A lysine at the end of a helix stands out on one face of the phosphoglycolate phosphatase from Photobacterium rosenbergii, where it shares the surface with hydrophobic side chains, a short strand and several acidic residues. This face is the target site for the nanobody (VHH) examined here. All structures are models, and every statement about binding is a prediction computed from them, not a measurement.

Target sequence: MYLETAEIGYAENHLYAGIRESLDKLKQQGKYRMGVCTSKRADFACQILALFDLHEHFDFVDGGDVGIEKWQQLQVLKEKGVITEKSLMIGDRYVDLTAAHRNGLQSTGVLWGYGSRAELEQHSPRFLFSEPSEMTQI

Starting nanobody: QVQLAESGGGLVQPGGSLRLSCSASGGIFSSYNMGWYRQAPGKQRELVASIFAYGRGFQNYADSVKGRFTISRDNVEKRVYLEMNNLKPEDTAVYYCNAWRFARDYWGQGTQVTVSS

The two are predicted to dock like this:
């Protein structure tokens, strides 16, 4: 199981460089199930994915609501059997990493998003990627 | 707040088929993840199948029902279905429709499925 936050794919209505190619390759490989776990509303996230023609790349989209923290979102997904300890959480902020670890998941930090290397390294990610293409090599 | 009502349960012979239906009212149906759970006498309620509201409609199945059961949803009719094929005595249980969003679960009253020769 492979879990990704939408925040690593785009900012301000633009895809980060290399994201489409990497997600296309991951979908083609078929090695992982992919989902979005975002703090944004799921319907808005789906609209954005559709605008980028990426909605078919993700098996599920789980969104947040006021007062729901990322670790709680992951906890519910784990309780519902959607993700397991074999799942990998990929995010660009430390809260993505700590939410994963709190639920017994491994994590990956990405450097092309909002969080710095220093922020992400402090939270012991299993991987730290500097380019989207690295997602296709695991 | 969503309210759920199951139907389609009954008595069936081993190897038979049933189609469970769950109707939803209240709330925005298309925003809820849906699922089926079951509970046999003296056992804990267990997940049977689930289907996500958003994305490609991710479907998850318990290992014991994979290949035999299929979950689907119809957002226009506000229904979720469970097609159950090649039924076995161990599938005997009360089947509950579930809707969830965020950390909130809603449950139907349940429908009895009995598989016996």
């Amino acid at each position: 199981m492979y879990l990704e936050t939408a925040e690593i794919g785009y900012a301000e209505n633009h895809l980060y460089a290399g994201i489409r190619e990497s997600l296309d390759k991951l979908k083609q490989q078929g090695k992982y199930r992919m989902g979005v776990c975002t703090s944004k509303r799921a319907d808005f996230a789906c609209q954005i994915l559709a605008l980028f023609d990426l909605h078919e790349h993700f098996d599920f989209v789980d969104g947040g609501d006021v007062g729901i923290e990322k670790w709680q979102q992951l906890q519910v997904l784990k309780e519902k059997g959607v993700i397991t300890e074999k799942s990998l959480m990929i995010g660009d902020r430390y809260v993505d990493l700590t939410a994963a670890h709190r639920n017994g998941l491994q994590s990956t930090g990405v450097l092309w998003g909002y969080g710095s290397r220093a922020e992400l390294e402090q939270h012991s990610p299993r991987f730290l990627f500097s380019e989207p293409s690295e997602m296709t090599q695991i | 707040q969503v309210q759920l009502a199951e139907s389609g349960g009954g008595l069936v012979q081993p190897g038979g088929s049933l189609r469970l239906s769950c109707s939803a009212s209240g709330g925005i149906f298309s925003s809820y993840n849906m699922g089926w759970y079951r509970q046999a006498p003296g056992k804990q309620r267990e997940l049977v199948a689930s289907i996500f509201a958003y994305g490609r409609g991710f479907q998850n199945y318990a290992d014991s029902v994979k290949g035999r059961f299929t979950i689907s949803r119809d957002n226009v009719e506000k229904r979720v279905y469970l097609e159950m094929n090649n039924l076995k005595p161990e599938d005997t249980a009360v089947y509950y429709c579930n809707a969830w969003r965020f950390a909130r679960d809603y449950w139907g009253q349940g429908t009895q499925v009995t598989v016996s020769s």

Residues are numbered sequentially along each chain, not by an antibody convention. Every replacement is in the nanobody, and each mutant is built on and compared with the working design, the highest-ranked sequence up to that point.

Y54A shortens a CDR2 tyrosine that lies against target A42, D43, C46 and V61 and shares a main-chain hydrogen bond with V61. Computed binding goes down. The mutant cannot be placed reliably on the target, so its contacts are unknown, but a methyl group plausibly offers too little in exchange for the lost ring.

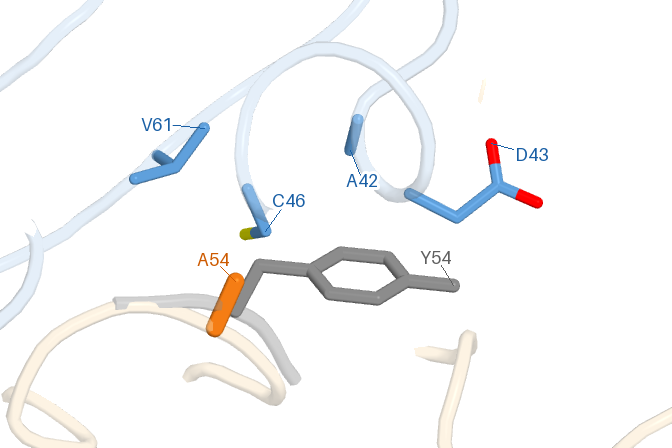
Y54A beside target A42, D43, C46 and V61, with the old side chain in gray, the new one in orange and target residues in blue. Here and below, any dashes link polar atoms that lie close in one sampled model; only those that persist from model to model count as bonds in the text.

F102Y adds a hydroxyl to a CDR3 ring that rests on target G64 and D65. The mutant ranks about level with the working design and is not kept. Tyrosine retains those contacts and reaches target G63, while nanobody R56 trades packing on target F58 for a hydrogen bond to the target E56 backbone. The loop appears to accommodate the hydroxyl without rewarding it.

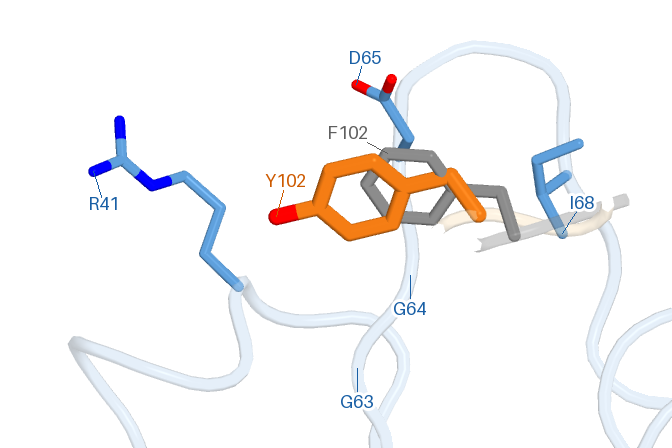
F102Y with target R41, G63, G64, D65 and I68.

In CDR2, Q59D replaces a glutamine that only grazes target R33. Computed binding is essentially unchanged, and glutamine stays. The new residue hydrogen-bonds to R33 through its backbone, while nanobody R56 loses its main-chain bond to target D59. These changes may offset each other, and the added charge produces no salt bridge.

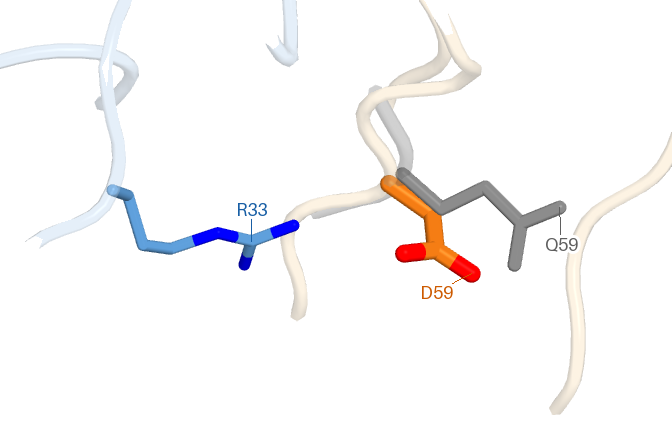
Q59D with target R33.

M34V alters a CDR1 methionine that has no persistent contact with the target. The mutant is expected to bind about as well as the working design, which is retained. Valine is likewise out of contact, probably explaining the indifference, although nanobody R56 picks up a hydrogen bond to the backbone of target E56.

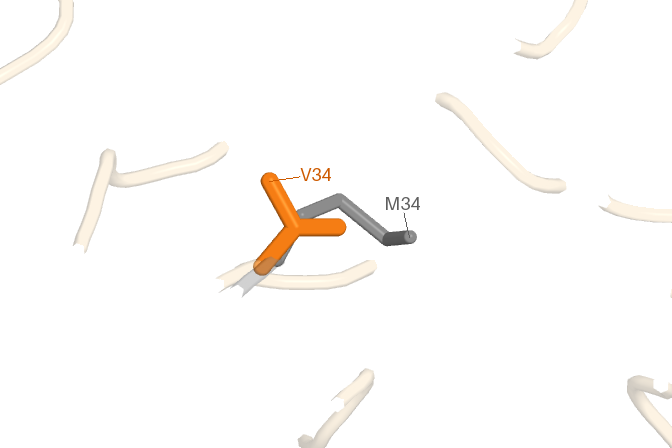
M34V, with no target residue near enough to be drawn.

Y54V+G55S changes both the tyrosine lying on target A42, D43, C46 and V61 and the adjacent glycine, which skims target C46 and F58 through V61. The pair ranks lower and yields no dependable bound arrangement. A branched valine may fit poorly against the target strand, or serine may crowd the space beside it; the two effects cannot be separated.

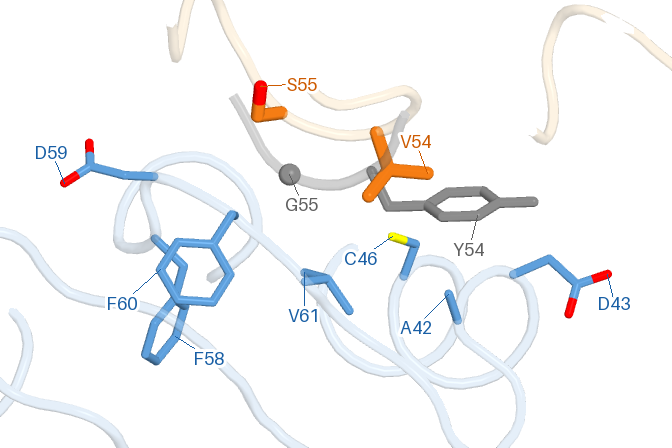
Y54V+G55S with target A42, D43, C46, F58, D59, F60 and V61.

W100L exchanges the CDR3 tryptophan that leans on V76 and K80 of the target helix. The replacement is predicted to diminish binding. Modelling does not settle on a trustworthy complex. Leucine is still hydrophobic, which suggests that the breadth or flat shape of the indole matters for covering the valine and the lysine's aliphatic stem.

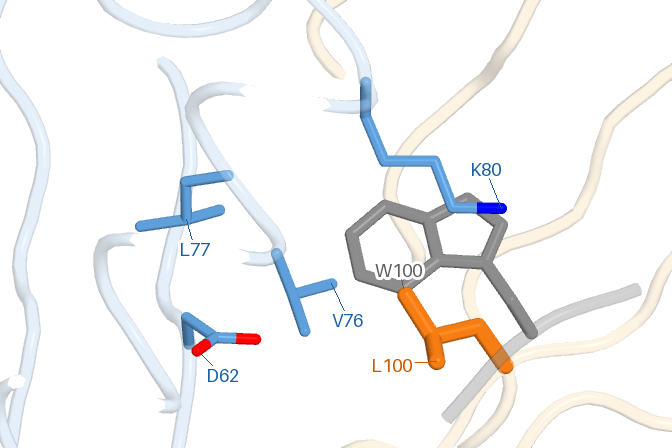
W100L with target D62, V76, L77 and K80.

Y54S puts a small polar residue in place of the ring that contacts target A42, D43, C46 and V61. Computed binding holds roughly steady, and the working design keeps tyrosine. Serine touches V61 and hydrogen-bonds to its backbone. Nearby, the nanobody G55 backbone bonds to target H55, and nanobody R56 bonds to the backbone of target E56 and H57. These polar contacts may repay the lost packing in a way that alanine, lacking a hydroxyl, cannot.

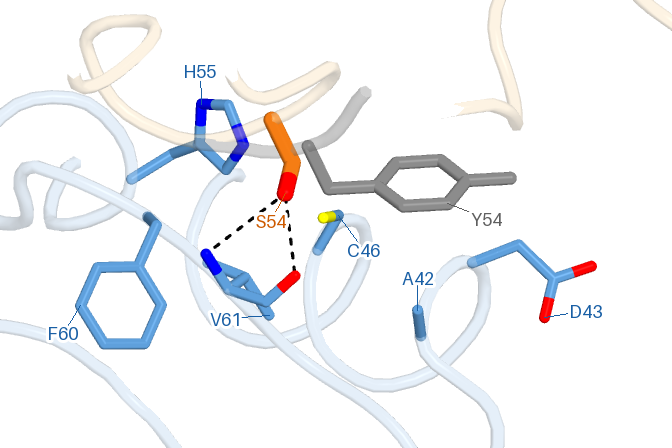
Y54S with target A42, D43, C46, H55, F60 and V61.

W100E introduces an acid where tryptophan covers target V76 and K80. The mutant is expected to be a weaker binder, and its position on the target is uncertain. Glutamate could in principle pair with the lysine, but opposite charge apparently does not substitute for a broad nonpolar surface.

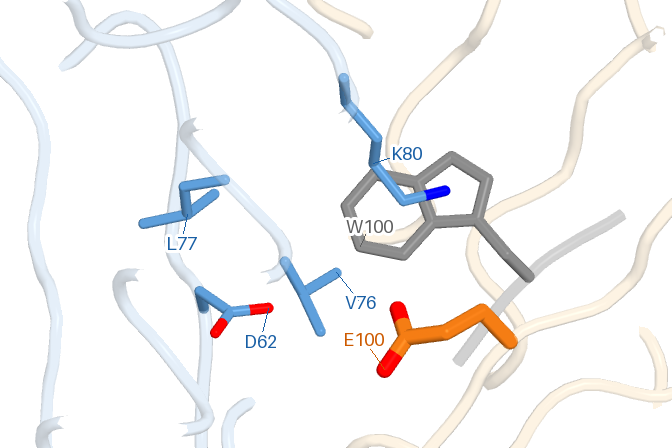
W100E with target D62, V76, L77 and K80.

F102Q+A103L replaces the phenylalanine on target G64 and D65 together with an alanine that just brushes target V76. Computed binding goes up, and this mutant becomes the working design. Glutamine hydrogen-bonds to the backbone of target G63 and lies against D65 and I68, leucine also meets I68, and nanobody R104 gains a salt bridge to target D65. Hydrophobic cover for I68 and the new charge pair could both contribute, but neither replacement can be credited alone.

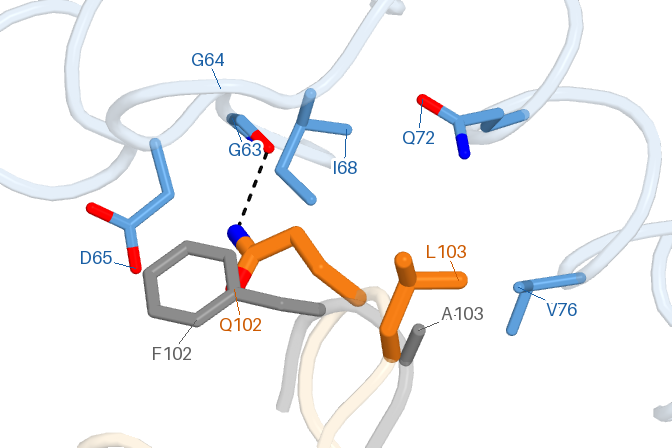
F102Q+A103L with target G63, G64, D65, I68, Q72 and V76.

D105F places an aromatic ring where a CDR3 aspartate forms a salt bridge with target K80. The mutant ranks lower. Phenylalanine settles against target V76 and K80, nanobody Y37 and L47 gain contacts with that lysine, and nanobody Q102 loses its bond to target G63. The added packing seems not to make up for removing the lysine's charge partner.

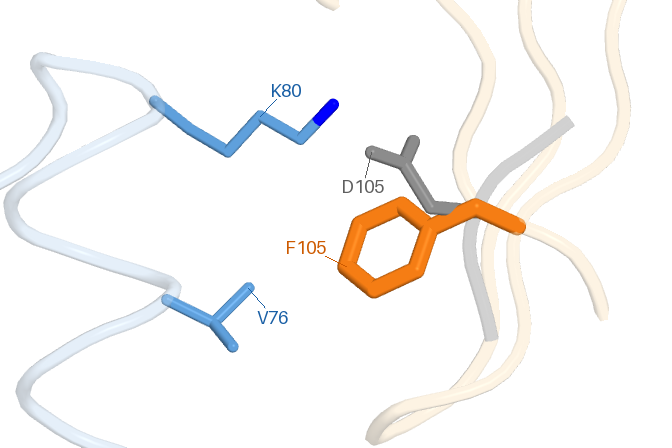
D105F with target V76 and K80.

Y54Q+Q102R alters both loops. The tyrosine rests on target A42, D43 and C46 and pairs with the V61 backbone, while the outgoing glutamine bonds to target G63 and touches D65 and I68. The combination is predicted to diminish binding. Nanobody Q54 keeps the backbone pairing and contacts C46 and V61, but not A42 or D43. Nanobody R102 bonds to the target G64 backbone and forms a salt bridge with D65, yet sits close to the positive target R41. Nanobody R104 loses its own bridge to D65, and L103 reaches target Q72. Repulsion, competition between the arginines or reduced CDR2 packing could each be responsible.

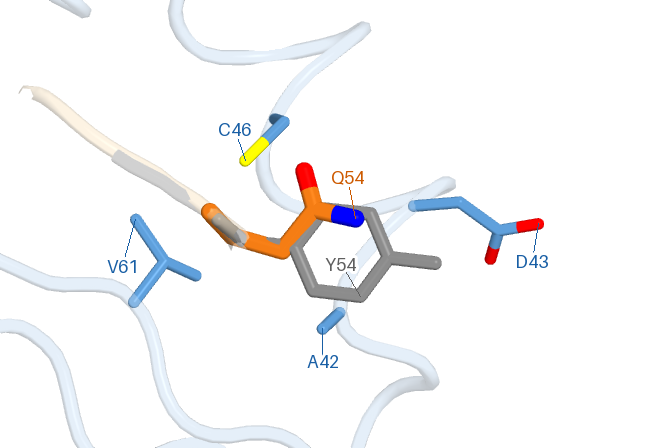
Y54Q with target A42, D43, C46 and V61.

Q102G removes the side chain that hydrogen-bonds to target G63 and lies along D65 and I68. The mutant ranks higher and is carried forward. Glycine makes only glancing contact with target I68 and V76, while nanobody L103 gains packing against target Q72. The glutamine's contacts are evidently dispensable, and a more flexible backbone may let CDR3 seat its other residues better.

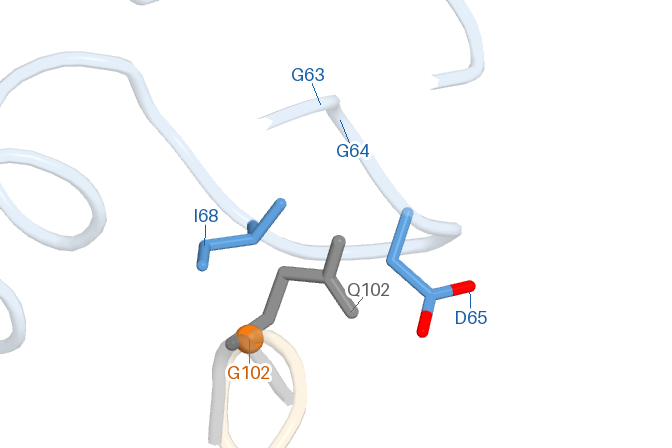
Q102G with target G63, G64, D65 and I68.

F52M changes the CDR2 phenylalanine that sits on a hydrophobic patch of target F60, L77 and V82. The replacement is predicted to boost binding and joins the working design. Methionine contacts F60 and V82 but not L77. Nanobody W100 now reaches V82, and nanobody G57 gains a main-chain hydrogen bond with target D59. A pliable side chain may preserve the hydrophobic match while allowing its neighbours to draw closer.

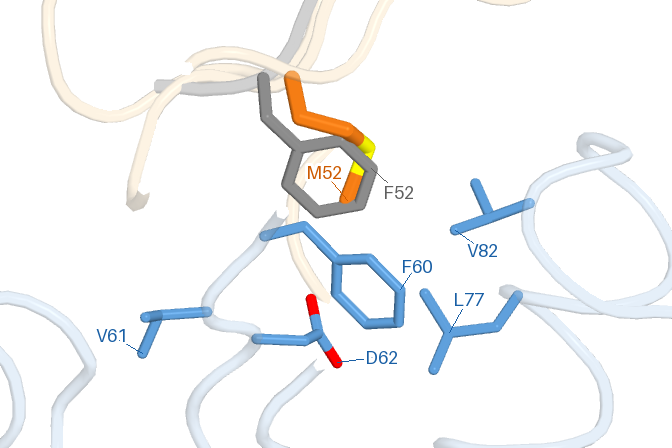
F52M with target F60, V61, D62, L77 and V82.

R56L+F58S replaces two CDR2 residues that pair with the target backbone. The arginine also touches target E56 and forms a salt bridge with D59, and the phenylalanine covers target R33, D59, F60 and V82. Computed binding stays about the same, so the pair is not adopted. The salt bridge and much of the ring's packing disappear, but the main-chain bonds survive and serine hydrogen-bonds to R33. Nanobody L47 and S50 engage target K80, nanobody N60 switches from target G81 to R33, and nanobody W100 leaves V82. Backbone pairing, helped by these new contacts, may be what sustains this segment.

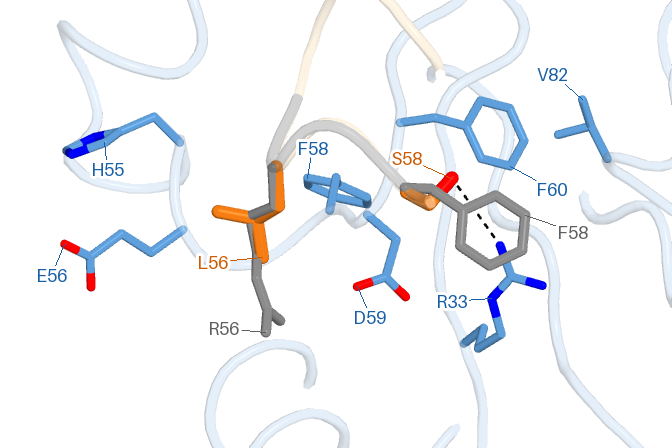
R56L+F58S with target R33, H55, E56, F58, D59, F60 and V82.

R56Y+W100A changes the arginine paired with target D59 and the tryptophan that now spans target V76, L77, K80 and V82. The mutant is expected to be a far weaker binder. No credible complex emerges. Loss of the indole is a likely cause, given the other replacements at position 100, although a contribution from the tyrosine cannot be excluded.

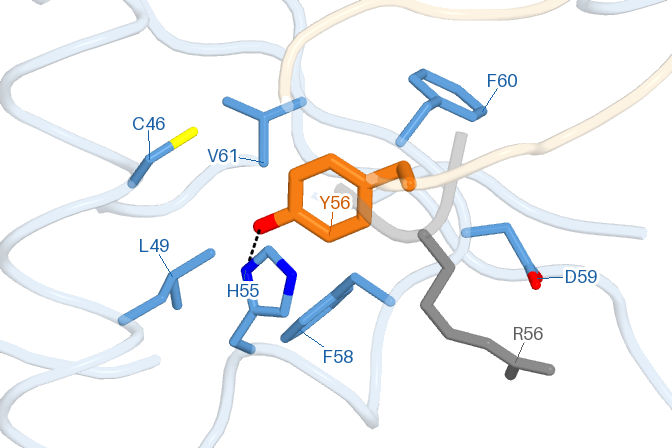
R56Y with target C46, L49, H55, F58, D59, F60 and V61.

G57Y adds a large side chain to the CDR2 glycine whose main chain bonds with that of target D59. Computed binding goes down. The hydrogen bond is lost, and tyrosine scarcely reaches D59. Glycine probably permits a backbone conformation or a close approach that the bulkier residue disfavors.

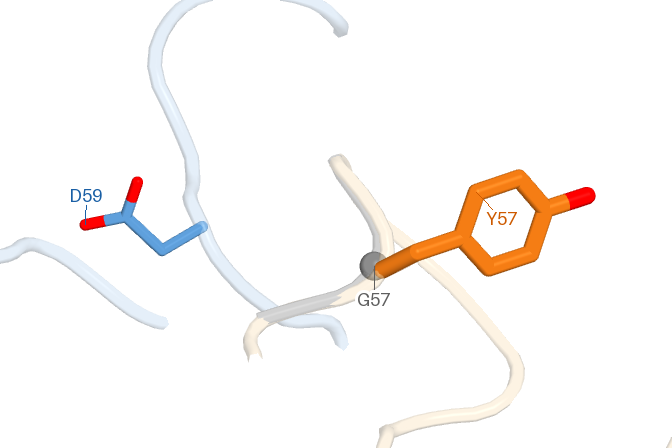
G57Y with target D59.

F58Y adds a hydroxyl to the nanobody ring that lies over target R33, D59, F60 and V82. The ranking hardly moves, and phenylalanine is retained. Tyrosine preserves the packing and the main-chain bond to D59 and adds a hydrogen bond to R33, which may do little more than replace bonds to water.

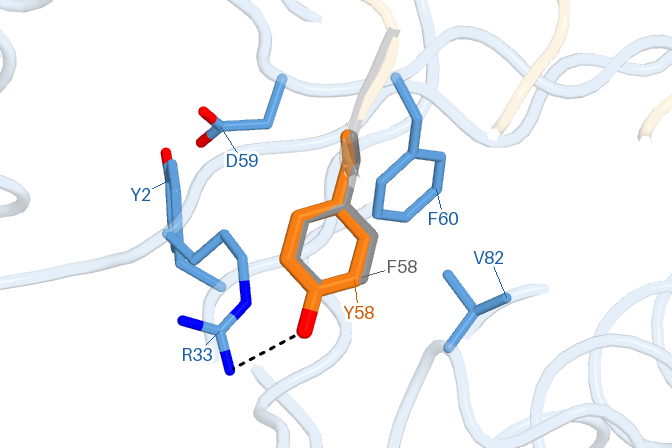
F58Y with target Y2, R33, D59, F60 and V82.

Y54F takes the hydroxyl off the ring resting on target A42, D43, C46 and V61. The mutant is expected to be a comparable binder, leaving the working design as it is. Phenylalanine makes the same contacts, including the main-chain bond to V61, so the tyrosine hydroxyl appears to contribute little.

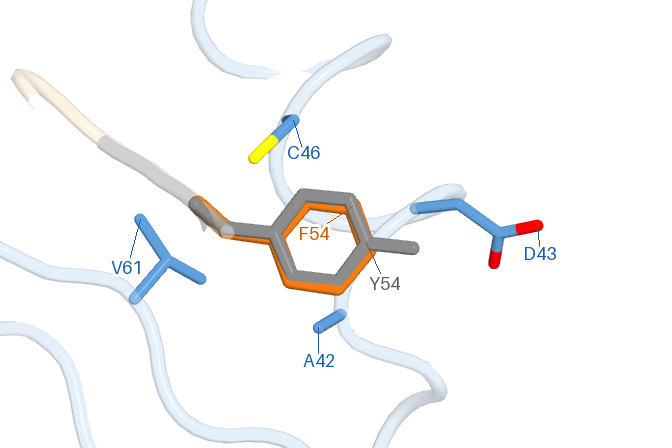
Y54F with target A42, D43, C46 and V61.

The best design overall carries F52M+F102G+A103L relative to the starting nanobody. It ranks far higher than the start, and its interface is modelled with confidence.

Final nanobody: QVQLAESGGGLVQPGGSLRLSCSASGGIFSSYNMGWYRQAPGKQRELVASIMAYGRGFQNYADSVKGRFTISRDNVEKRVYLEMNNLKPEDTAVYYCNAWRGLRDYWGQGTQVTVSS

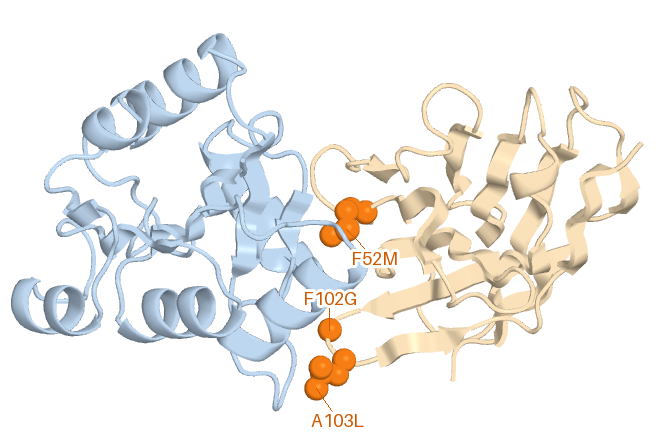
The whole final complex, with the target in pale blue, the nanobody in pale orange and side chains that differ from the start as orange spheres.

The predictions favor a binder that pairs its CDR2 backbone with target F58, D59 and V61, using nanobody positions 54, 56, 57 and 58. Glycine is preferred to tyrosine at 57, and flexible methionine to phenylalanine at 52, over target F60 and V82. Position 54 accepts an aromatic ring or a hydrogen-bonding serine, whereas alanine ranks lower, as do the double mutants containing valine or glutamine there. The side chains at 56 and 58 seem more negotiable, provided the backbone pairing persists.

In CDR3, the predictions favor tryptophan at 100 across the target helix and aspartate at 105 opposite target K80. Glycine is the best residue tried at 102, in a loop where nanobody L103 covers target I68 and nanobody R104 pairs with target D65. The changes to avoid are a smaller or acidic residue at 100, a hydrophobic ring in place of the acid at 105, bulk at 57 and, less certainly, a positive charge at 102 near target R41.